Engineer: The target is a nuclear transport factor 2 family protein from Rhodococcus: MPETHAINAIQPVNIVQAFYEAINQRNVDALGALIDESFADYAAVEFPSSLPYGGRLEGAQTLRKVFTGMAAGKAAVGPRAVTVEDIVCNGGRAVALLRFDWYPPHSDQPVPSGACEIWRFEDMKVVEIRAYYWDTAALVAAMS

The starting nanobody, numbered sequentially, is: EVQLVESGGGLVQAGGSLRLSCVASGIDISKYLMAWYRQPPGNERDWVATIYKDSIKYADSVKGRFTVSRDNAKNTLYLQMNSLEPEDTATYYCWDSRLYIWGQGTLVTVSS

Folding the sequences together gives this model.
């Protein structure tokens, strides 16, 4: 029998979309499961260094803690209401085009912003997410 | 391994003062956003205060009564609580924005 797994295989775009959907829906369990199933143990994320959460975080367990915390509404600062405008995939990379409301620490006045987040895959596992924000200067200014 | 340890809680009469400490290891608290939260009995955790670089922000309910400071040499965050009220009764936690790490908490009970 011909295998149909290539048609039904988890695609990078599906992993990326499920990630942002889980964050927006505040679905901690779905996000944790996605990270457990689809992230390499050594997966890393890099955020713009000028932001309070900036720099590189390594390890799927660390990422799980950070991202499920964001989904649970425990982040003191950062993006909310993330809209995925498009996802462009080629080879082992996907680029998510995002808009969001960025919340300064403990303020109810968000800054409309966005990002390109570059997802890199190896063997259908996420190995890296690198975030390029639209205007980090505006975000830093909003924290003063 | 990052660890945050709160101390300084106790029983205090309304109008009194306490100073809480959060000793950190595995993270340089001068470089990251740090916060104090509190969890009143039977309730969710509430934000109290945030410190990041030169910026300190307070919840409206504690402004003018609570002061955050830090001692970088001791890698310690402080919360000075004055004019305490019974509604300030809670377990107080420090929190770190890089890894979302909580301390074990320190209980403050304010009696009338």
């Amino acid at each position: 029998m011909p295998e149909t797994h290539a048609i039904n295989a988890i695609q990078p775009v599906n992993i990326v979309q499920a990630f942002y959907e889980a964050i927006n829906q505040r679905n901690v369990d779905a996000l944790g499961a996605l990270i457990d199933e689809s992230f390499a143990d050594y997966a890393a994320v890099e955020f713009p260094s000028s932001l309070p959460y900036g720099g590189r975080l390594e390890g799927a367990q660390t990422l799980r803690k950070v991202f499920t915390g964001m989904a649970a509404g425990k982040a003191a600062v950062g993006p909310r209401a993330v809209t995925v405008e498009d996802i462009v995939c080629n080879g082992g990379r996907a680029v998510a085009l995002l808009r969001f409301d960025w919340y300064p620490p403990h303020s109810d006045q968000p800054v409309p912003s966005g990002a390109c987040e570059i997802w890199r895959f190896e063997d259908m596992k996420v190995v890296e997410i690198r975030a390029y924000y639209w205007d980090t200067a505006a975000l830093v200014a909003a924290m003063s | 391994e990052v660890q945050l340890v709160e101390s300084g809680g106790g029983l205090v009469q309304a109008g009194g003062s306490l100073r809480l400490s959060c000793v950190a290891s595995g993270i340089d608290i001068s470089k990251y956003l740090m916060a104090w939260y509190r969890q009143p009995p039977g309730n969710e955790r509430d934000w109290v205060a945030t410190i990041y670089k030169d910026s300190i922000k307070y919840a409206d309910s504690v402004k003018g009564r609570f002061t955050v400071s830090r001692d970088n040499a001791k890698n310690t965050l402080y919360l000075q609580m004055n004019s305490l009220e019974p509604e300030d009764t809670a377990t107080y936690y420090c929190w770190d924005s890089r890894l979302y790490i909580w301390g074990q908490g320190t209980l403050v009970t304010v009696s009338s």

Analyst: Every structure and binding outcome here is computed, not measured.

Engineer: The first round changes binder Ser97 to Ala and Tyr100 to Asp, in CDR3. Ser97 grazes target Pro52 and Tyr53, while Tyr100 lies against target Val66, Gly69, Met70 and Ala75. Would that be a predicted upgrade?

Analyst: No, a large downgrade, with no reliable pose. Putting a charge on that greasy patch is the likelier culprit, though the mutations come together.

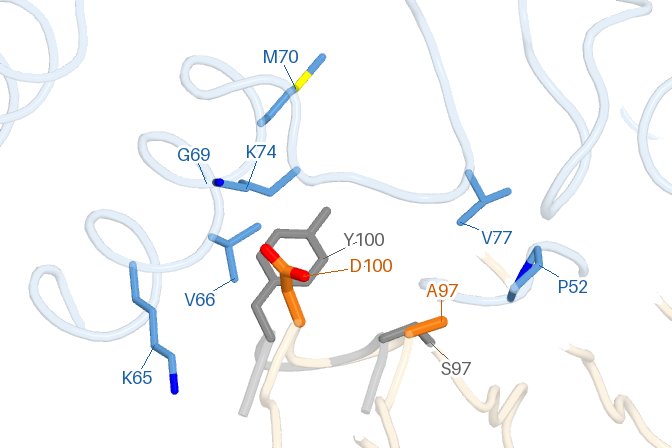
Tyr100 to Asp and Ser97 to Ala near target Pro52, Val66 and Met70, with old side chains gray, new ones orange and target residues blue. Only one of the repeated predictions is pictured each time, with dashes for its possible hydrogen bonds; the text goes by what most predictions agree on, which may be fewer bonds.

Engineer: Binder Tyr52, in CDR2, touches target Pro52 and Met143. Does the model hold on more tightly with Tyr52 to Trp?

Analyst: Seemingly yes. Trp keeps both contacts and adds target Leu51 and Val140, so its larger ring probably covers more hydrophobic surface. This becomes the parent.

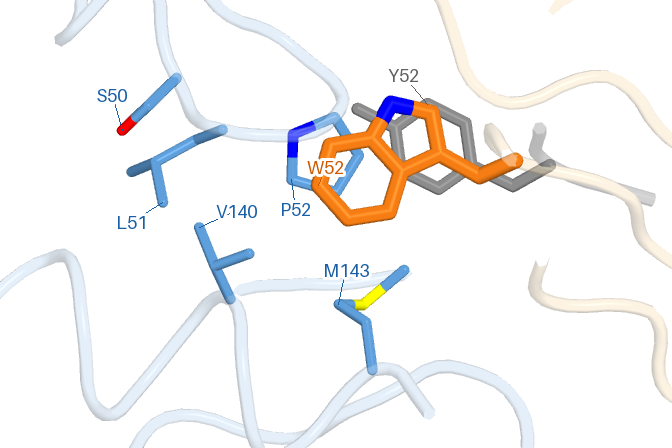
Tyr52 to Trp beside target Leu51, Pro52, Val140 and Met143.

Engineer: Is predicted binding preserved, improved or reduced following Trp52 to Met with Ser55 to Ile? Binder Ser55 hydrogen-bonds to target Met143's backbone.

Analyst: Sharply reduced, and the placement becomes uncertain. Both the broad ring and a hydroxyl disappear, and either could matter.

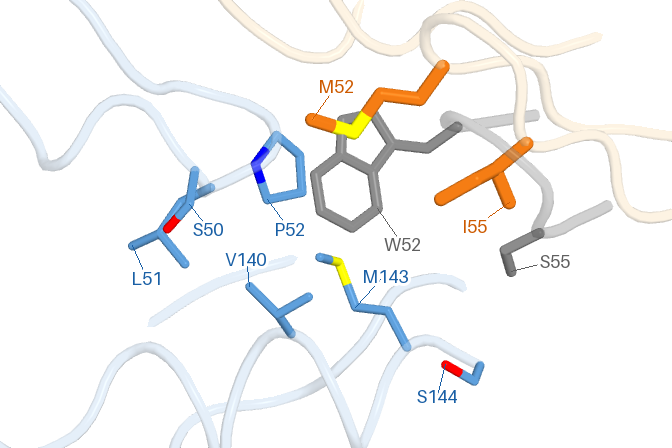
Trp52 to Met and Ser55 to Ile near target Pro52, Val140 and Met143.

Engineer: Suppose we swap Tyr32 to Leu in CDR1, where the ring only brushes target Pro52 and Gly54. Is that an expected upgrade?

Analyst: No, more of a wash. Leu still skims target Pro52, suggesting this position contributes little. The parent keeps Tyr.

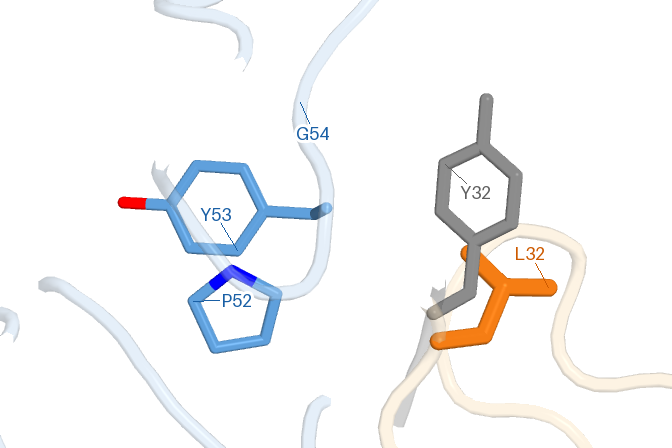
Tyr32 to Leu near target Pro52, Tyr53 and Gly54.

Engineer: Binder Thr50, in CDR2, rests on target Pro105. Does Thr50 to His tighten the modelled grip?

Analyst: Seemingly not; it stays similar. His meets the same proline and apparently adds nothing, so Thr stays.

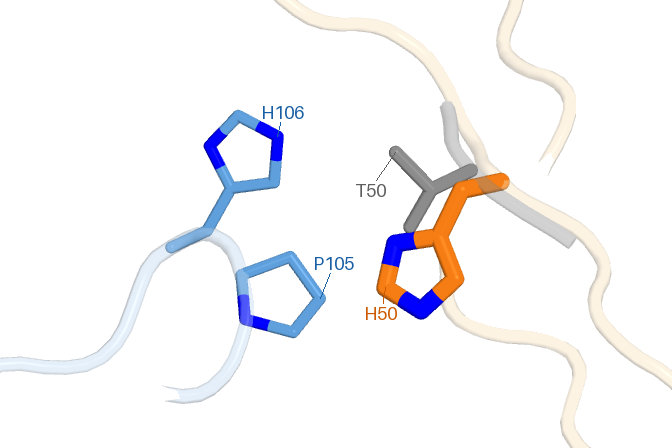
Thr50 to His beside target Pro105 and His106.

Engineer: What happens to predicted binding after Leu33 to Ser with Tyr100 to His? Leu33, in CDR1, contacts target Pro52, Val77 and Pro105 and shares a backbone hydrogen bond with that Pro52. Tyr100 covers the target's Met70 patch.

Analyst: It is reduced. Ser makes only glancing contacts, and His keeps just target Ala75. Lost hydrophobic packing at either site could explain it.

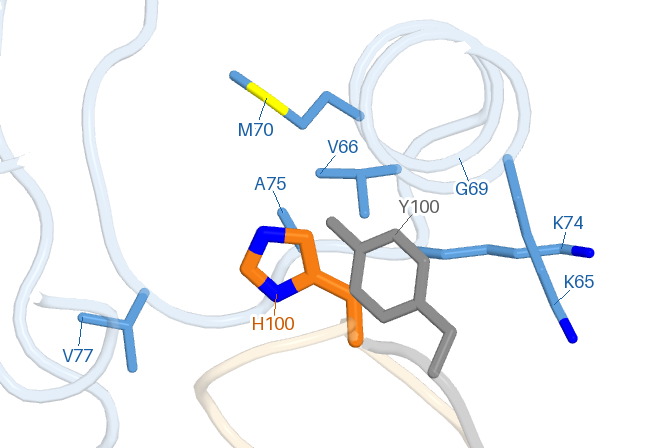
Tyr100 to His near target Val66, Gly69, Met70 and Ala75.

Engineer: Suppose we try Leu33 to Arg and Ser55 to Gly, replacing the residues that meet target Pro52 and Met143. Is that a computed upgrade?

Analyst: No, a steep downgrade, without a dependable pose. Arg may be too long and charged for Leu's niche, and Gly has no hydroxyl; their effects can't be separated.

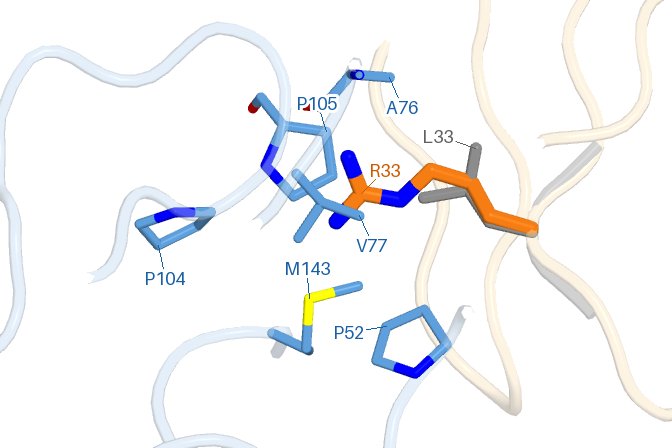
Leu33 to Arg, laid onto the parent's pose, near target Pro52, Val77 and Pro105.

Engineer: Binder Leu99, in CDR3, lightly touches target Leu57, Thr62, Lys65 and Val66. Is Leu99 to Tyr predicted to hold more tightly?

Analyst: Seemingly yes. Tyr settles against target Leu57 and Thr62, probably filling space Leu leaves open. Other contacts shift too: framework Tyr37 gains hydrogen bonds to the target's backbone, and framework Glu44 forms a salt bridge with target Lys74. This is the new parent.

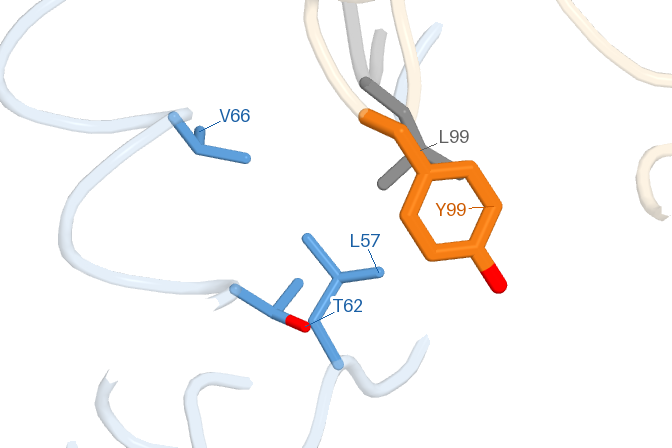
Leu99 to Tyr beside target Leu57, Thr62 and Val66.

Engineer: Is modelled binding preserved, improved or reduced by Trp52 to Leu with Tyr58 to Phe? Trp52 spans the target's Pro52 and Met143 patch, while Tyr58, also in CDR2, grazes target His106.

Analyst: Greatly reduced, with no convincing pose. Tyr58 loses only a hydroxyl at the margin, so I suspect the missing Trp ring.

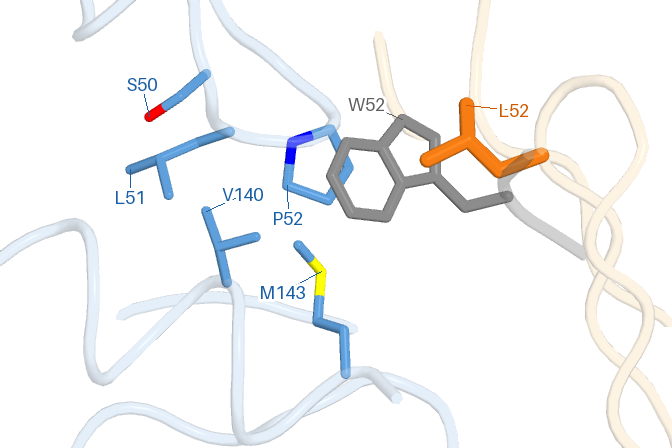
Trp52 to Leu near target Leu51, Pro52, Val140 and Met143.

Engineer: Suppose we change only Trp52 to Val, on that same patch. Would the prediction be an upgrade?

Analyst: No, a major downgrade, and the pose is again unresolved. This isolates the position: hydrophobicity alone seems insufficient without a broad ring.

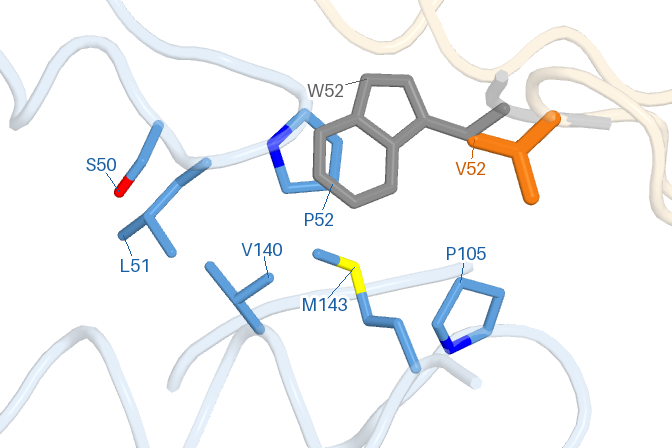
Trp52 to Val near target Leu51, Pro52, Val140 and Met143.

Engineer: Binder Arg98, in CDR3, hydrogen-bonds to target Arg56's backbone and leans on target Leu57. Does Arg98 to Trp grip harder in the model?

Analyst: Seemingly not; the grip loosens greatly. Trp contacts target Phe47, Tyr53, Leu57 and Val66, but the bond to Arg56 goes, as do those from binder Leu33 and Tyr37. The added packing apparently can't repay them.

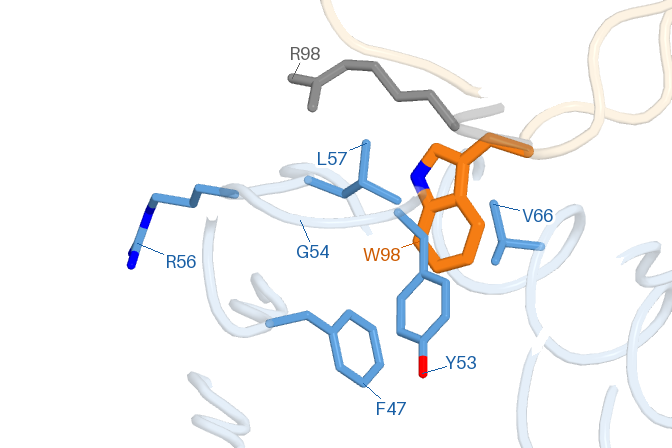
Arg98 to Trp among target Phe47, Tyr53, Arg56, Leu57 and Val66.

Engineer: How does predicted binding respond to Ser97 to Ala with Arg98 to Tyr? Ser97 now hydrogen-bonds to target Pro52's backbone, and Arg98 to target Arg56's.

Analyst: It improves, and both carry forward. Ala only brushes target Pro52 and Tyr53. Tyr keeps the Arg56 bond while lying along target Gly54, Gly55 and Leu57, where glycines leave room for a ring. That may help, though neither mutation is isolated. Ala's tolerance here also points to Asp100 as the first round's problem.

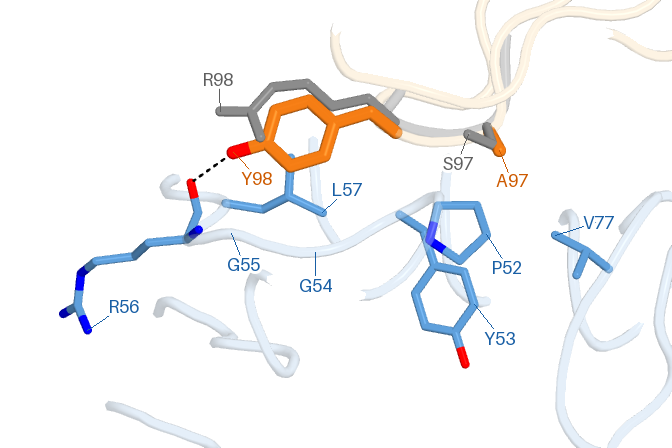
Ser97 to Ala and Arg98 to Tyr near target Pro52, Gly54, Gly55, Arg56 and Leu57.

Engineer: Suppose we swap Tyr98 to Asp along that stretch, target Gly54 to Leu57. Is that an expected upgrade?

Analyst: No, a severe downgrade. Asp makes only faint contacts and loses the bond to target Arg56. It is probably too short, and it cannot donate a hydrogen bond to a backbone carbonyl.

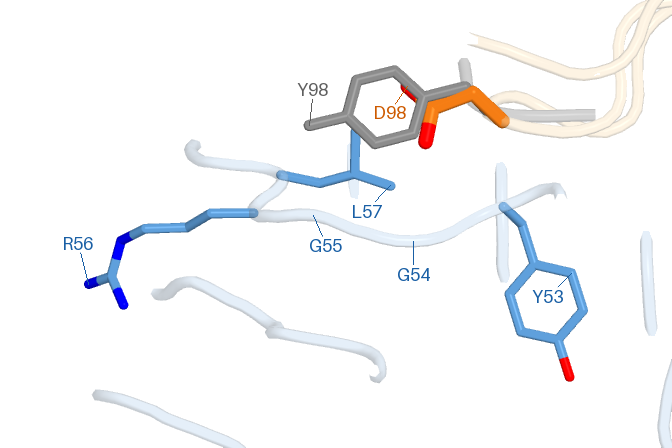
Tyr98 to Asp near target Gly54, Gly55, Arg56 and Leu57.

Engineer: Does the model hold tighter with Lys31 to Met and Trp52 to Glu? Lys31, in CDR1, has no consistent target contact, while Trp52 covers target Leu51, Pro52, Val140 and Met143.

Analyst: Seemingly not; it loosens drastically, leaving no trustworthy pose. Trading the ring for a charge on nonpolar surface is the probable cause.

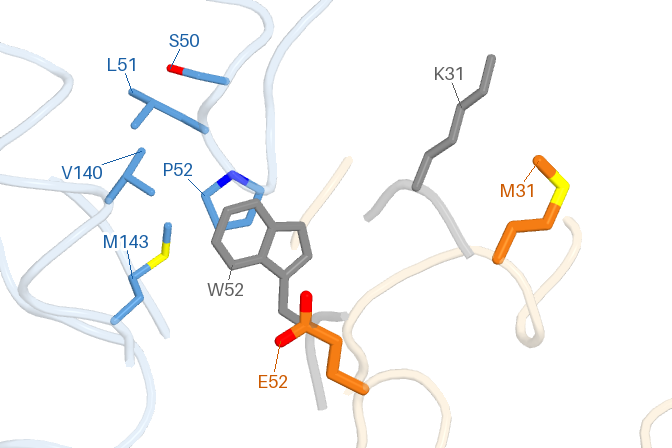
Trp52 to Glu and Lys31 to Met, with target Leu51, Pro52, Val140 and Met143.

Engineer: Is computed binding preserved, improved or reduced following Thr50 to Gln with Tyr100 to Asn? Thr50 touches target Pro105, and Tyr100 the patch around target Met70.

Analyst: Reduced. Gln only skims that proline, and Asn retains just target Ala75, as His100 does. Lost coverage at position 100 is plausible, though Gln may contribute.

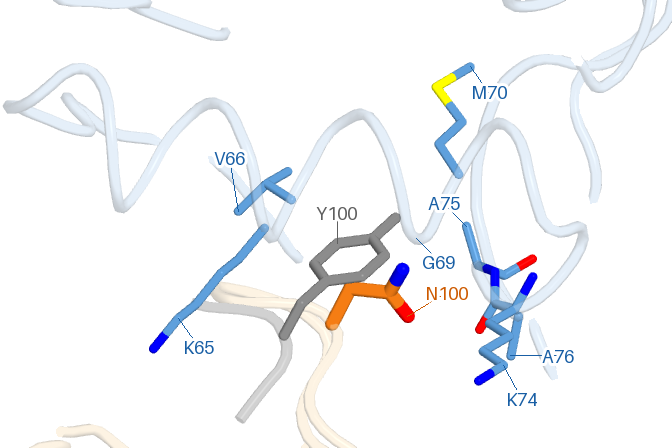
Tyr100 to Asn near target Val66, Gly69, Met70 and Ala75.

Engineer: Suppose we combine Thr50 to Ile, at target Pro105, with Tyr98 to Lys, along target Gly54 to Leu57. Would that be a predicted upgrade?

Analyst: Yes, an upgrade, and the new parent. Ile stays on the proline, while Lys hydrogen-bonds to the backbone of target Gly54 and Arg56 and rests on Leu57. Binder Leu33 and Lys57 also gain contacts with target Pro105. Better nonpolar packing or the flexible donor could be responsible.

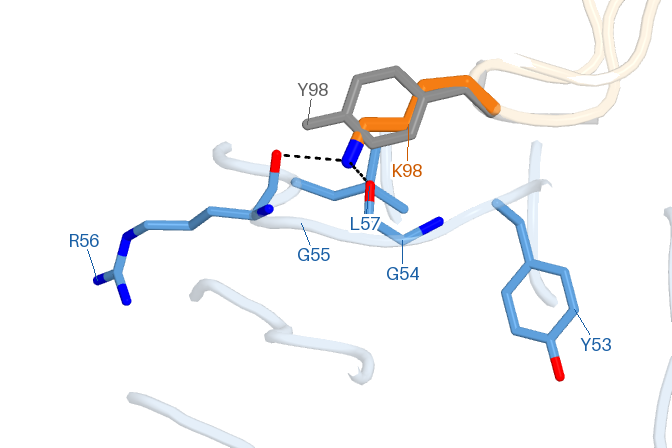
Tyr98 to Lys beside target Gly54, Arg56 and Leu57.

Engineer: Does Tyr32 to Leu with Leu33 to His tighten the predicted hold? Tyr32 grazes target Pro52 through Gly54, and Leu33 nestles among target Pro52, Val77 and Pro105.

Analyst: Seemingly not; it loosens a great deal. Leu32 has no lasting contact, His keeps only target Pro52, and several hydrogen bonds vanish. Since Leu32 alone is neutral in an earlier parent, His is the likelier cause.

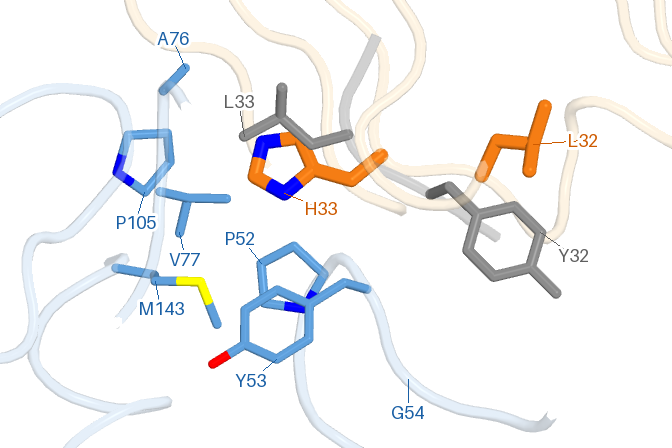
Tyr32 to Leu and Leu33 to His near target Pro52, Val77 and Pro105.

Engineer: Which design comes out best overall?

Analyst: The one carrying Thr50 to Ile, Tyr52 to Trp, Ser97 to Ala, Arg98 to Lys and Leu99 to Tyr. It is predicted to bind far better than the start, with a confidently modelled interface: EVQLVESGGGLVQAGGSLRLSCVASGIDISKYLMAWYRQPPGNERDWVAIIWKDSIKYADSVKGRFTVSRDNAKNTLYLQMNSLEPEDTATYYCWDAKYYIWGQGTLVTVSS

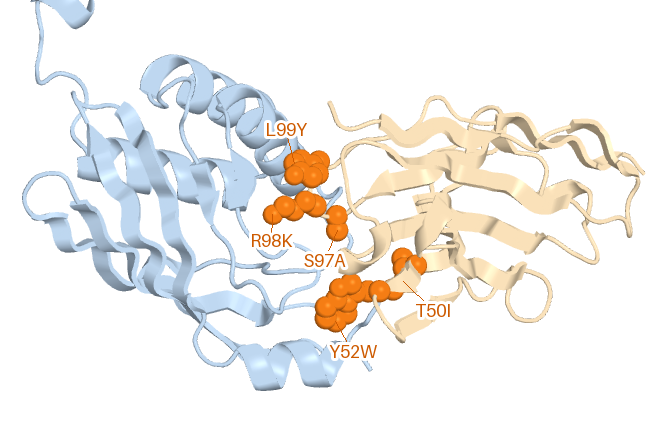
The whole final complex, target pale blue and binder pale orange, with side chains that differ from the start as orange spheres.

Engineer: So what does this target want from a binder?

Analyst: The predictions favor aromatic rings on its hydrophobic patches: Trp52 over target Leu51, Pro52, Val140 and Met143, Tyr99 against target Leu57 and Thr62, and Tyr100 over target Val66 and Met70. They also favor Leu33 among target Pro52, Val77 and Pro105. Binder position 98 suits a long donor that reaches target Arg56's backbone, such as Lys, Arg or Tyr, while positions 32, 50 and 97 allow some variation.

Avoid nonaromatic residues at binder position 52, and Trp or Asp at 98. On the weaker evidence of paired mutations, keep Ser55's hydroxyl and avoid small polar or charged replacements at 33 and 100.